An arginine on a strand near the end of the target, a KTSC domain-containing protein from Bacillota, meets all three heavy-chain binding loops of the starting antibody Fv. All structures here are computed, and every outcome reflects a prediction rather than a measured affinity.

Target: MLPVSSTNLVAVGYDSSAQELTIEFNSGVYTYTGVPQFIYEELMSAPSMGSYHHQKIKKYPFRRGY

Starting Fv: VH: EVQLVESGGGLVQPGGSLRLSCATSGFNRDVYNFSWVRQPPGKALEWLGFIRGVFLGDTTEYSASVKGRFSISRDNSQSILYLQMNTLRAEDSATYYCARGEGPANDFDYWGQGTSVTVSS VL: DIVMTQSPSSLAVSAGEKVTMSCKSSQSDYNSDFLEQYLAWYQQKPGQSPKLLIYWTDTRASGVPDRFTGSGSGTDFTLTINGVQAEDLAVYYCKQHYYTSTFGGGTKLELK

Co-folded model of the target and the binder:
């Protein structure tokens, strides 16, 4: 999990072998499944990580927690 | 079915204390946030604070208006959330709701029916 | 200290009309992209608890009719009802979240 600053996202982690993206928000932890590595890379370079999550990541199946 | 039921409201004198309860059922409460929200008669909703789920360590946040006077806790063994209100004032008179919070923006997808608190001498 | 300002405070329209109401956040040193993407709208009918109507600025909650649409840009957000019906009589609240949550003051919708 890598810390990020100035956003509702607190930390982001990615497991490329499992294709699992874990996002810690100030309000909860969510692990998205079936996430290709390029989606993770785009999130980490996005001008607004919250906007990127809304547009691209919320569509993926997820579980609550790690 | 998801259910939240508030209780413990009533009449209390200024400077007094009161503890509200929110009984929860029908879901795994440990992974959700829970907020307390109040509404004075005929007035707007006011968020008071929340307790986070287990993955964020049951930590709390409060609005500036009640910080230091109110506290939120949970008893996971009984599926009950509490709002402890101390040093009550007339302006604390309201209907008090508990609400389940979900997602990155703490969206309140389920609400209780509310319990009434009147602070009056 | 985010303040959410809603306008108008009340309005009255005839059934079938289009209604638009506004929600504007005060902004300080915040990262406003979270406000822009995560705003919610709640409907509260007389004598009832509030109900989630729209979340993430533009996503309808389960069971919410298509006549309700949400949008927003920057600190300015809009709820639109395309073809108001009698059951839409309510107060509408916007809410934001950034570590703490804040509701707007509400817009009361009345039907003529």
């Amino acid at each position: 999990m890598l810390p990020v600053s100035s956003t509702n996202l607190v930390a982001v982690g990615y497991d490329s072998s499992a294709q699992e993206l874990t996002i810690e928000f100030n309000s909860g932890v969510y692990t998205y499944t079936g996430v290709p590595q390029f989606i993770y890379e785009e999130l980490m370079s996005a001008p607004s990580m919250g906007s990127y999550h809304h547009q691209k990541i919320k569509k993926y199946p997820f579980r609550r927690g790690y | 079915e998801v259910q939240l039921v508030e209780s413990g409201g009533g009449l209390v004198q200024p400077g007094g204390s009161l503890r509200l309860s929110c009984a929860t059922s029908g879901f795994n409460r440990d992974v959700y946030n829970f907020s307390w929200v109040r509404q004075p008669p005929g007035k707007a909703l006011e968020w008071l604070g929340f307790i986070r789920g287990v993955f964020l360590g049951d930590t709390t946040e409060y609005s500036a208006s009640v910080k230091g006077r109110f506290s939120i806790s949970r008893d996971n063994s009984q599926s009950i959330l509490y709002l402890q209100m101390n040093t009550l004032r007339a302006e604390d008179s309201a209907t008090y709701y508990c609400a389940r919070g979900e997602g990155p923006a703490n969206d309140f997808d389920y609400w209780g029916q509310g319990t009434s608190v009147t602070v009056s001498s | 200290d985010i303040v959410m300002t809603q306008s108008p405070s009340s309005l009255a329209v005839s059934a079938g009309e289009k209604v638009t109401m506004s929600c504007k956040s005060s902004q300080s040193d915040y990262n406003s992209d979270f406000l822009e993407q995560y705003l919610a709208w709640y409907q509260q009918k007389p004598g009832q608890s509030p109900k989630l109507l729209i979340y993430w600025t533009d996503t309808r909650a389960s069971g919410v009719p298509d006549r309700f649409t949400g949008s927003g840009s920057g600190t300015d957000f809009t709820l639109t009802i395309n073809g108001v019906q009698a059951e839409d009589l309510a107060v509408y609240y916007c809410k934001q979240h950034y570590y703490t949550s804040t509701f707007g003051g509400g817009t009361k919708l009345e039907l003529k």

That arginine is target R64. Antibody residues are marked heavy or light and numbered sequentially along each chain. Each variant is built on the current lead and compared with it.

## Variant 1: heavy R52W, light Y38M

Heavy R52 hydrogen-bonds to the target N26 backbone, and light Y38 to target H53 and the G50 backbone. The prediction flags this pair as probably far looser than the current lead. No reliable pose emerges. Both mutations remove polar contacts, and either could be responsible.

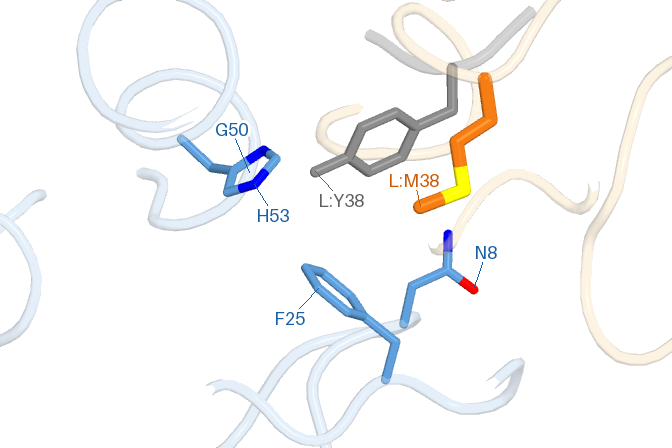
Light Y38M near target N8, F25, G50 and H53, with the old side chain gray, the new one orange and the target blue. These views use one predicted model apiece and draw its polar contacts as dashes; the description keeps to bonds found in a majority of the models.

## Variant 2: heavy P104G, light Y38L

Heavy P104, in CDR-H3, rests against target F25 and makes a backbone hydrogen bond to S27; light Y38 bonds to target G50 and H53. Together, the mutations are predicted to leave a poorer binder. Its placement is uncertain. Glycine may loosen the loop, while leucine lacks tyrosine's hydroxyl.

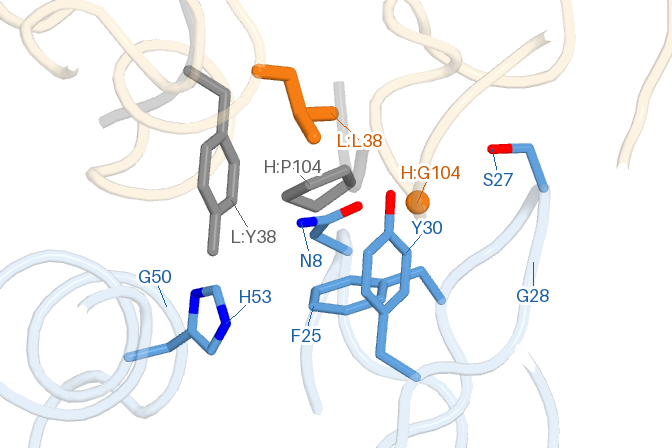
Heavy P104G and light Y38L near target F25, S27, G50 and H53.

## Variant 3: light Q37E, light Y99K

Light Q37 lies against target S51, and light Y99 against target N26. The mutated form is expected to grip about as tightly. Light E37 shifts to target H54, and light K99 keeps the N26 contact. Light Y38 trades its hydrogen bonds for packing on target N8, suggesting those bonds are dispensable.

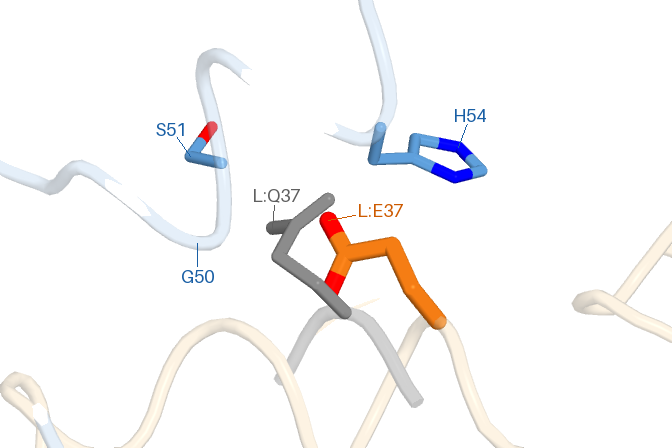
Light Q37E near target G50, S51 and H54.

## Variant 4: heavy P104L, light T59F

Heavy P104 contacts target F25 and S27, while light T59 only grazes target K58. For predicted binding, the pair is strongly detrimental. The model cannot settle on a pose. Both replacements add bulk, and leucine may also disturb a loop shape set by proline.

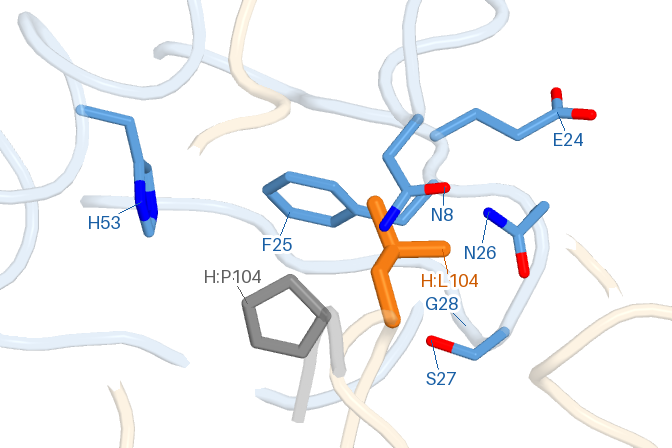
Heavy P104L, overlaid on the earlier design's pose, near target F25, N26 and S27.

## Variant 5: heavy Y32F, heavy P104D

Heavy Y32 packs against and hydrogen-bonds to target R64; heavy P104 sits on target F25. This variant is flagged as probably much looser. There is no dependable pose to inspect. A charge beside the F25 ring could be costly, though the lost tyrosine hydroxyl may contribute.

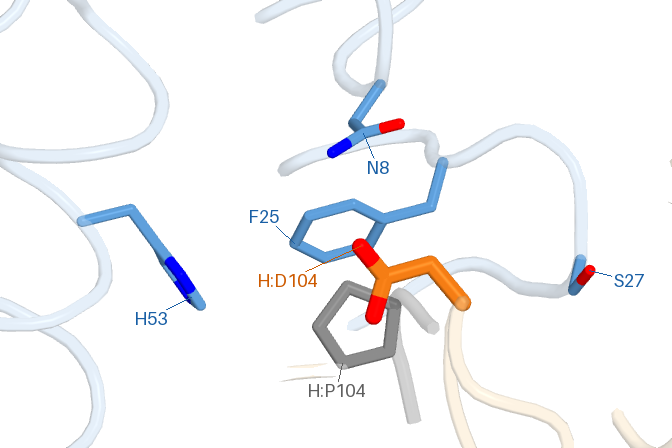
Heavy P104D near target N8, F25, S27 and H53.

## Variant 6: light Q37E

Light Q37, which touches target S51, now changes alone. Against the current lead, binding is predicted to be essentially unchanged. The glutamate finds no lasting partner, so the glutamine's contact probably contributes little.

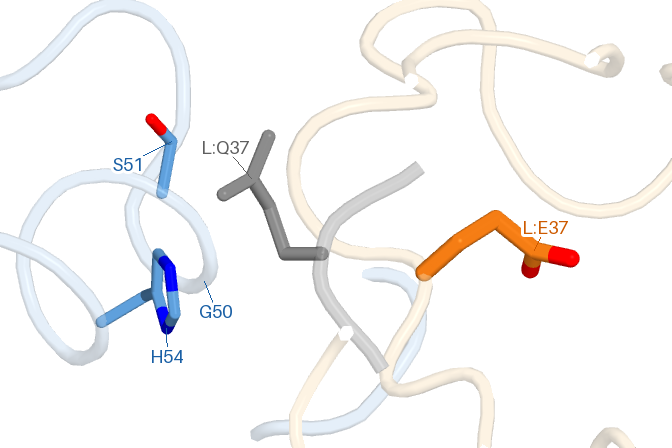
Light Q37E beside target G50, S51 and H54.

## Variant 7: light N31D, light D33S

Light N31 brushes target T7, and light D33 hydrogen-bonds to target S48. This form holds the target about as tightly in the model. Light D31 packs against T7 and light S33 keeps the S48 bond, which apparently needs no charge. Light Y38 again loses its hydrogen bonds.

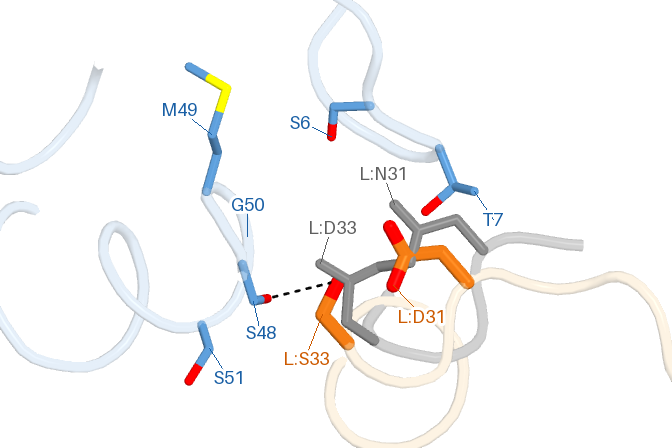
Light D33S and N31D near target S6, T7 and S48.

## Variant 8: heavy F55L, A105E, N106L

Heavy F55 covers target V29, R64, G65 and Y66, while heavy A105 and N106 skim target S27. As far as computed binding goes, the combination is detrimental. Heavy L55 retains only G65 and Y66, and heavy L106 stays marginal. Heavy E105 gains a salt bridge to target K58, but heavy P104 loses its backbone bond to S27. Disturbing CDR-H3 may cost more than the new charge pair returns.

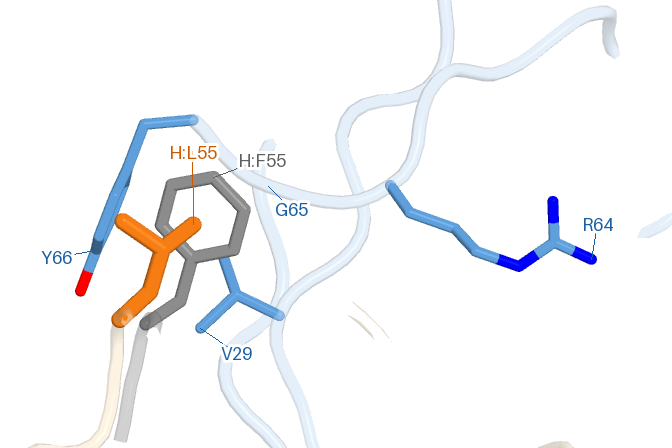
Heavy F55L near target V29, R64, G65 and Y66.

## Variant 9: light H97F

Light H97, in CDR-L3, hydrogen-bonds to target N26. The prediction flags H97F as probably tighter, and it becomes the current lead. Phenylalanine packs against target S27, while light Y38 turns from G50 and H53 to target N8. A nonpolar ring seems to serve this loop better than histidine's hydrogen bond, perhaps because it is cheaper to bury.

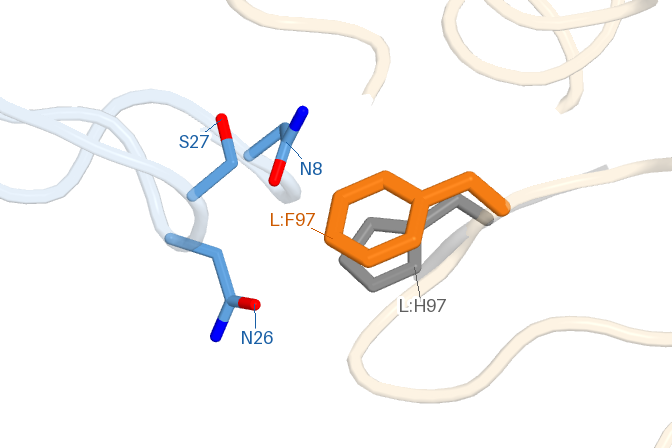
Light H97F near target N8, N26 and S27.

## Variant 10: heavy P104T, light Y38R

In the current lead, heavy P104 contacts target F25, Y30 and S27, and light Y38 packs and hydrogen-bonds at target N8. The pair is predicted to make a far poorer binder. No trustworthy pose results. Every proline replacement so far shares this problem, implicating its rigid ring, although none is tested alone.

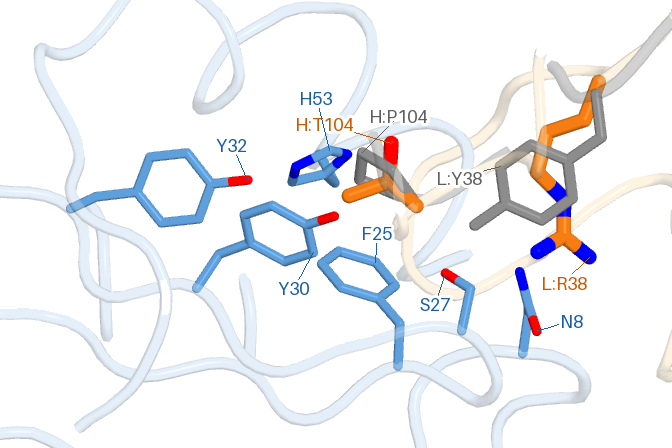
Heavy P104T and light Y38R, overlaid on the earlier design's pose, near target N8, F25, S27 and Y30.

## Variant 11: heavy Y32I, heavy F55M

Both aromatic residues lean on target R64, with heavy F55 also reaching V29, G65 and Y66. This form is expected to grip far less tightly. Heavy I32 still touches R64, while heavy M55 keeps only its other partners. Stripping both rings from the arginine may remove favorable contact with its flat, charged tip.

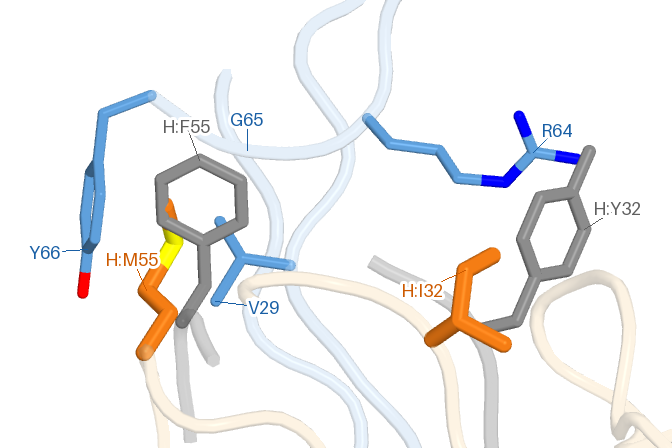
Heavy F55M and Y32I near target V29, R64, G65 and Y66.

## Variant 12: light F97T

Light F97 rests on target S27. For modelled binding, threonine here is detrimental. It makes no stable target contact, supporting the idea that this position needs enough bulk to reach the loop.

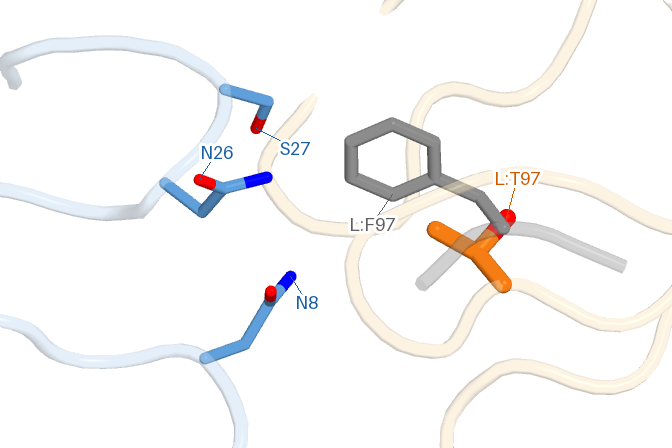
Light F97T near target N8, N26 and S27.

## Variant 13: heavy V31D, heavy L56E, light Q37E

Heavy V31 touches target R64, heavy L56 spans target E24, S27, G28 and V29, and light Q37 now bonds to the target G50 backbone. The trio is flagged as probably indistinguishable from the current lead. Heavy D31 adds a backbone bond to R64, heavy E56 bonds to the V29 backbone and salt-bridges R64, and light E37 bonds to target N8 and S51. Losses may offset these gains, including the packing of heavy Y32 on R64.

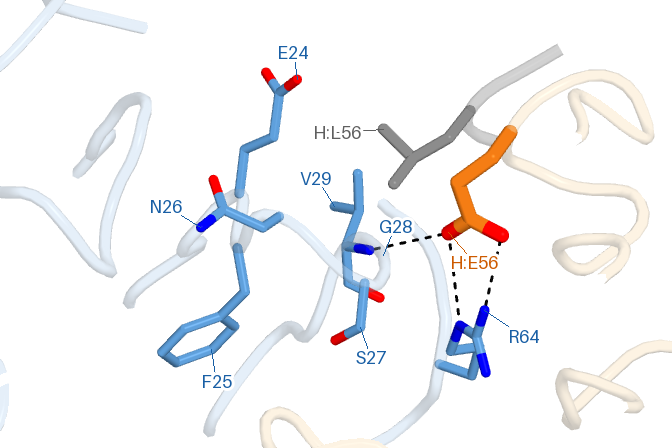
Heavy L56E near target E24, G28, V29 and R64.

## Variant 14: heavy E102D, light F34R

Heavy E102 forms a salt bridge with target R64, while light F34 now scarcely reaches target T7. The pair is predicted to give a better binder and is carried forward. Heavy D102 preserves the bridge with a shorter side chain. Light R34 lies along target G50, S51 and H54, hydrogen-bonding to H54. That reach to the helix could explain the gain, but neither mutation is isolated.

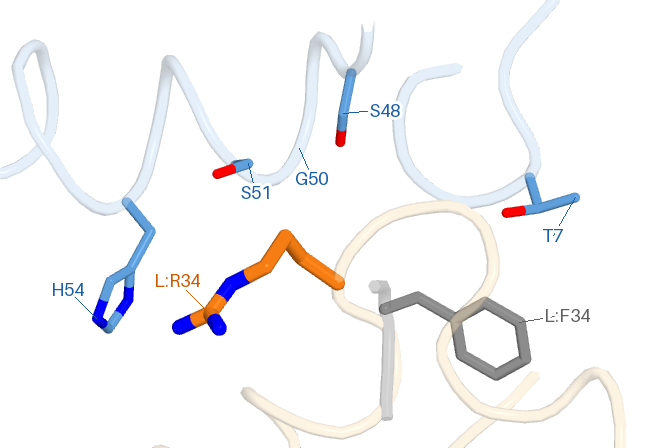
Light F34R near target T7, G50, S51 and H54.

## Variant 15: heavy F55V, heavy L56N, light Y99K

Heavy F55 and L56 cover the target strand around V29, F55 also reaches R64 through Y66, and light Y99 touches target N26. This form grips more tightly in the model and becomes the current lead. Heavy V55 keeps only G65, while heavy N56 packs on G28 and bonds to the V29 backbone. Light K99 and F97 both contact N26. An amide suits an exposed strand edge, which may help, though credit cannot be divided. Heavy 55 evidently need not be aromatic here.

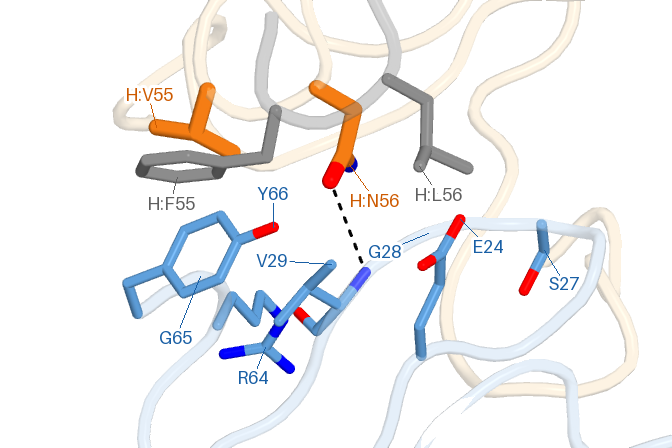
Heavy L56N and F55V near target G28, V29, R64 and G65.

## Variant 16: heavy Y32N, light L35G

Heavy Y32 packs against target R64, and light L35 grazes target S51. As far as predicted binding goes, the pair is detrimental. Heavy N32 hardly reaches R64, and light G35 only brushes target G50 and S51. The missing ring is a plausible cause, as is added flexibility in CDR-L1.

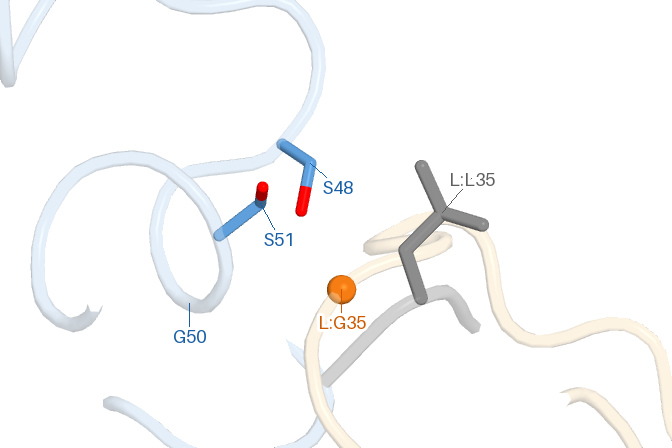
Light L35G near target S48, G50 and S51.

## What the target wants

The best design is variant 15, predicted with a confident interface to bind far better than the start. It carries heavy F55V, L56N and E102D with light F34R, H97F and Y99K.

Final Fv: VH: EVQLVESGGGLVQPGGSLRLSCATSGFNRDVYNFSWVRQPPGKALEWLGFIRGVVNGDTTEYSASVKGRFSISRDNSQSILYLQMNTLRAEDSATYYCARGDGPANDFDYWGQGTSVTVSS VL: DIVMTQSPSSLAVSAGEKVTMSCKSSQSDYNSDRLEQYLAWYQQKPGQSPKLLIYWTDTRASGVPDRFTGSGSGTDFTLTINGVQAEDLAVYYCKQFYKTSTFGGGTKLELK

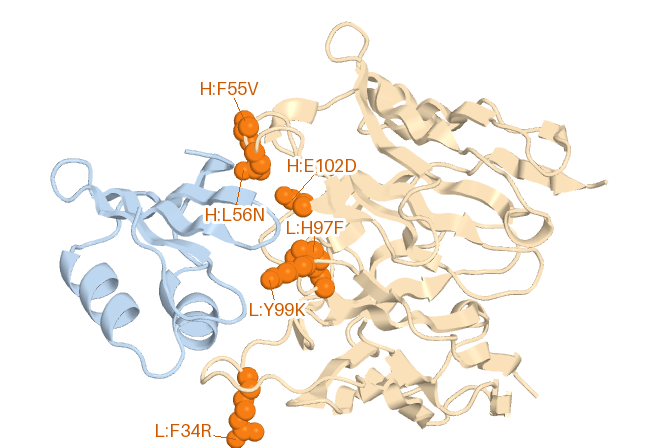
The final complex, with the target pale blue, the antibody pale orange and the changed side chains as orange spheres.

Around target R64, the predictions favor an acid at heavy 102 and tyrosine at heavy 32. Along target F25 to Y30, they favor heavy G103 and P104 for backbone bonds and packing, with heavy N33 and R52 retained as polar partners. Phenylalanine at light 97, against N26 and S27, is the only improvement isolated by a single mutation. Small heavy V55 with polar N56 suits the neighboring strands.

Light Y38 and W56 remain against target N8 and H53–H54 respectively, and light D33 bonds around target S6 and S48. Light R34 belongs to a favored pair, but its helix contacts do not persist in the final model. Light 37 and 99 appear tolerant.

The predictions discourage shrinking light F97 or replacing heavy P104, heavy Y32 or light Y38, although those last three change only alongside other mutations. They also give little reason to add salt bridges at the expense of existing packing and backbone bonds.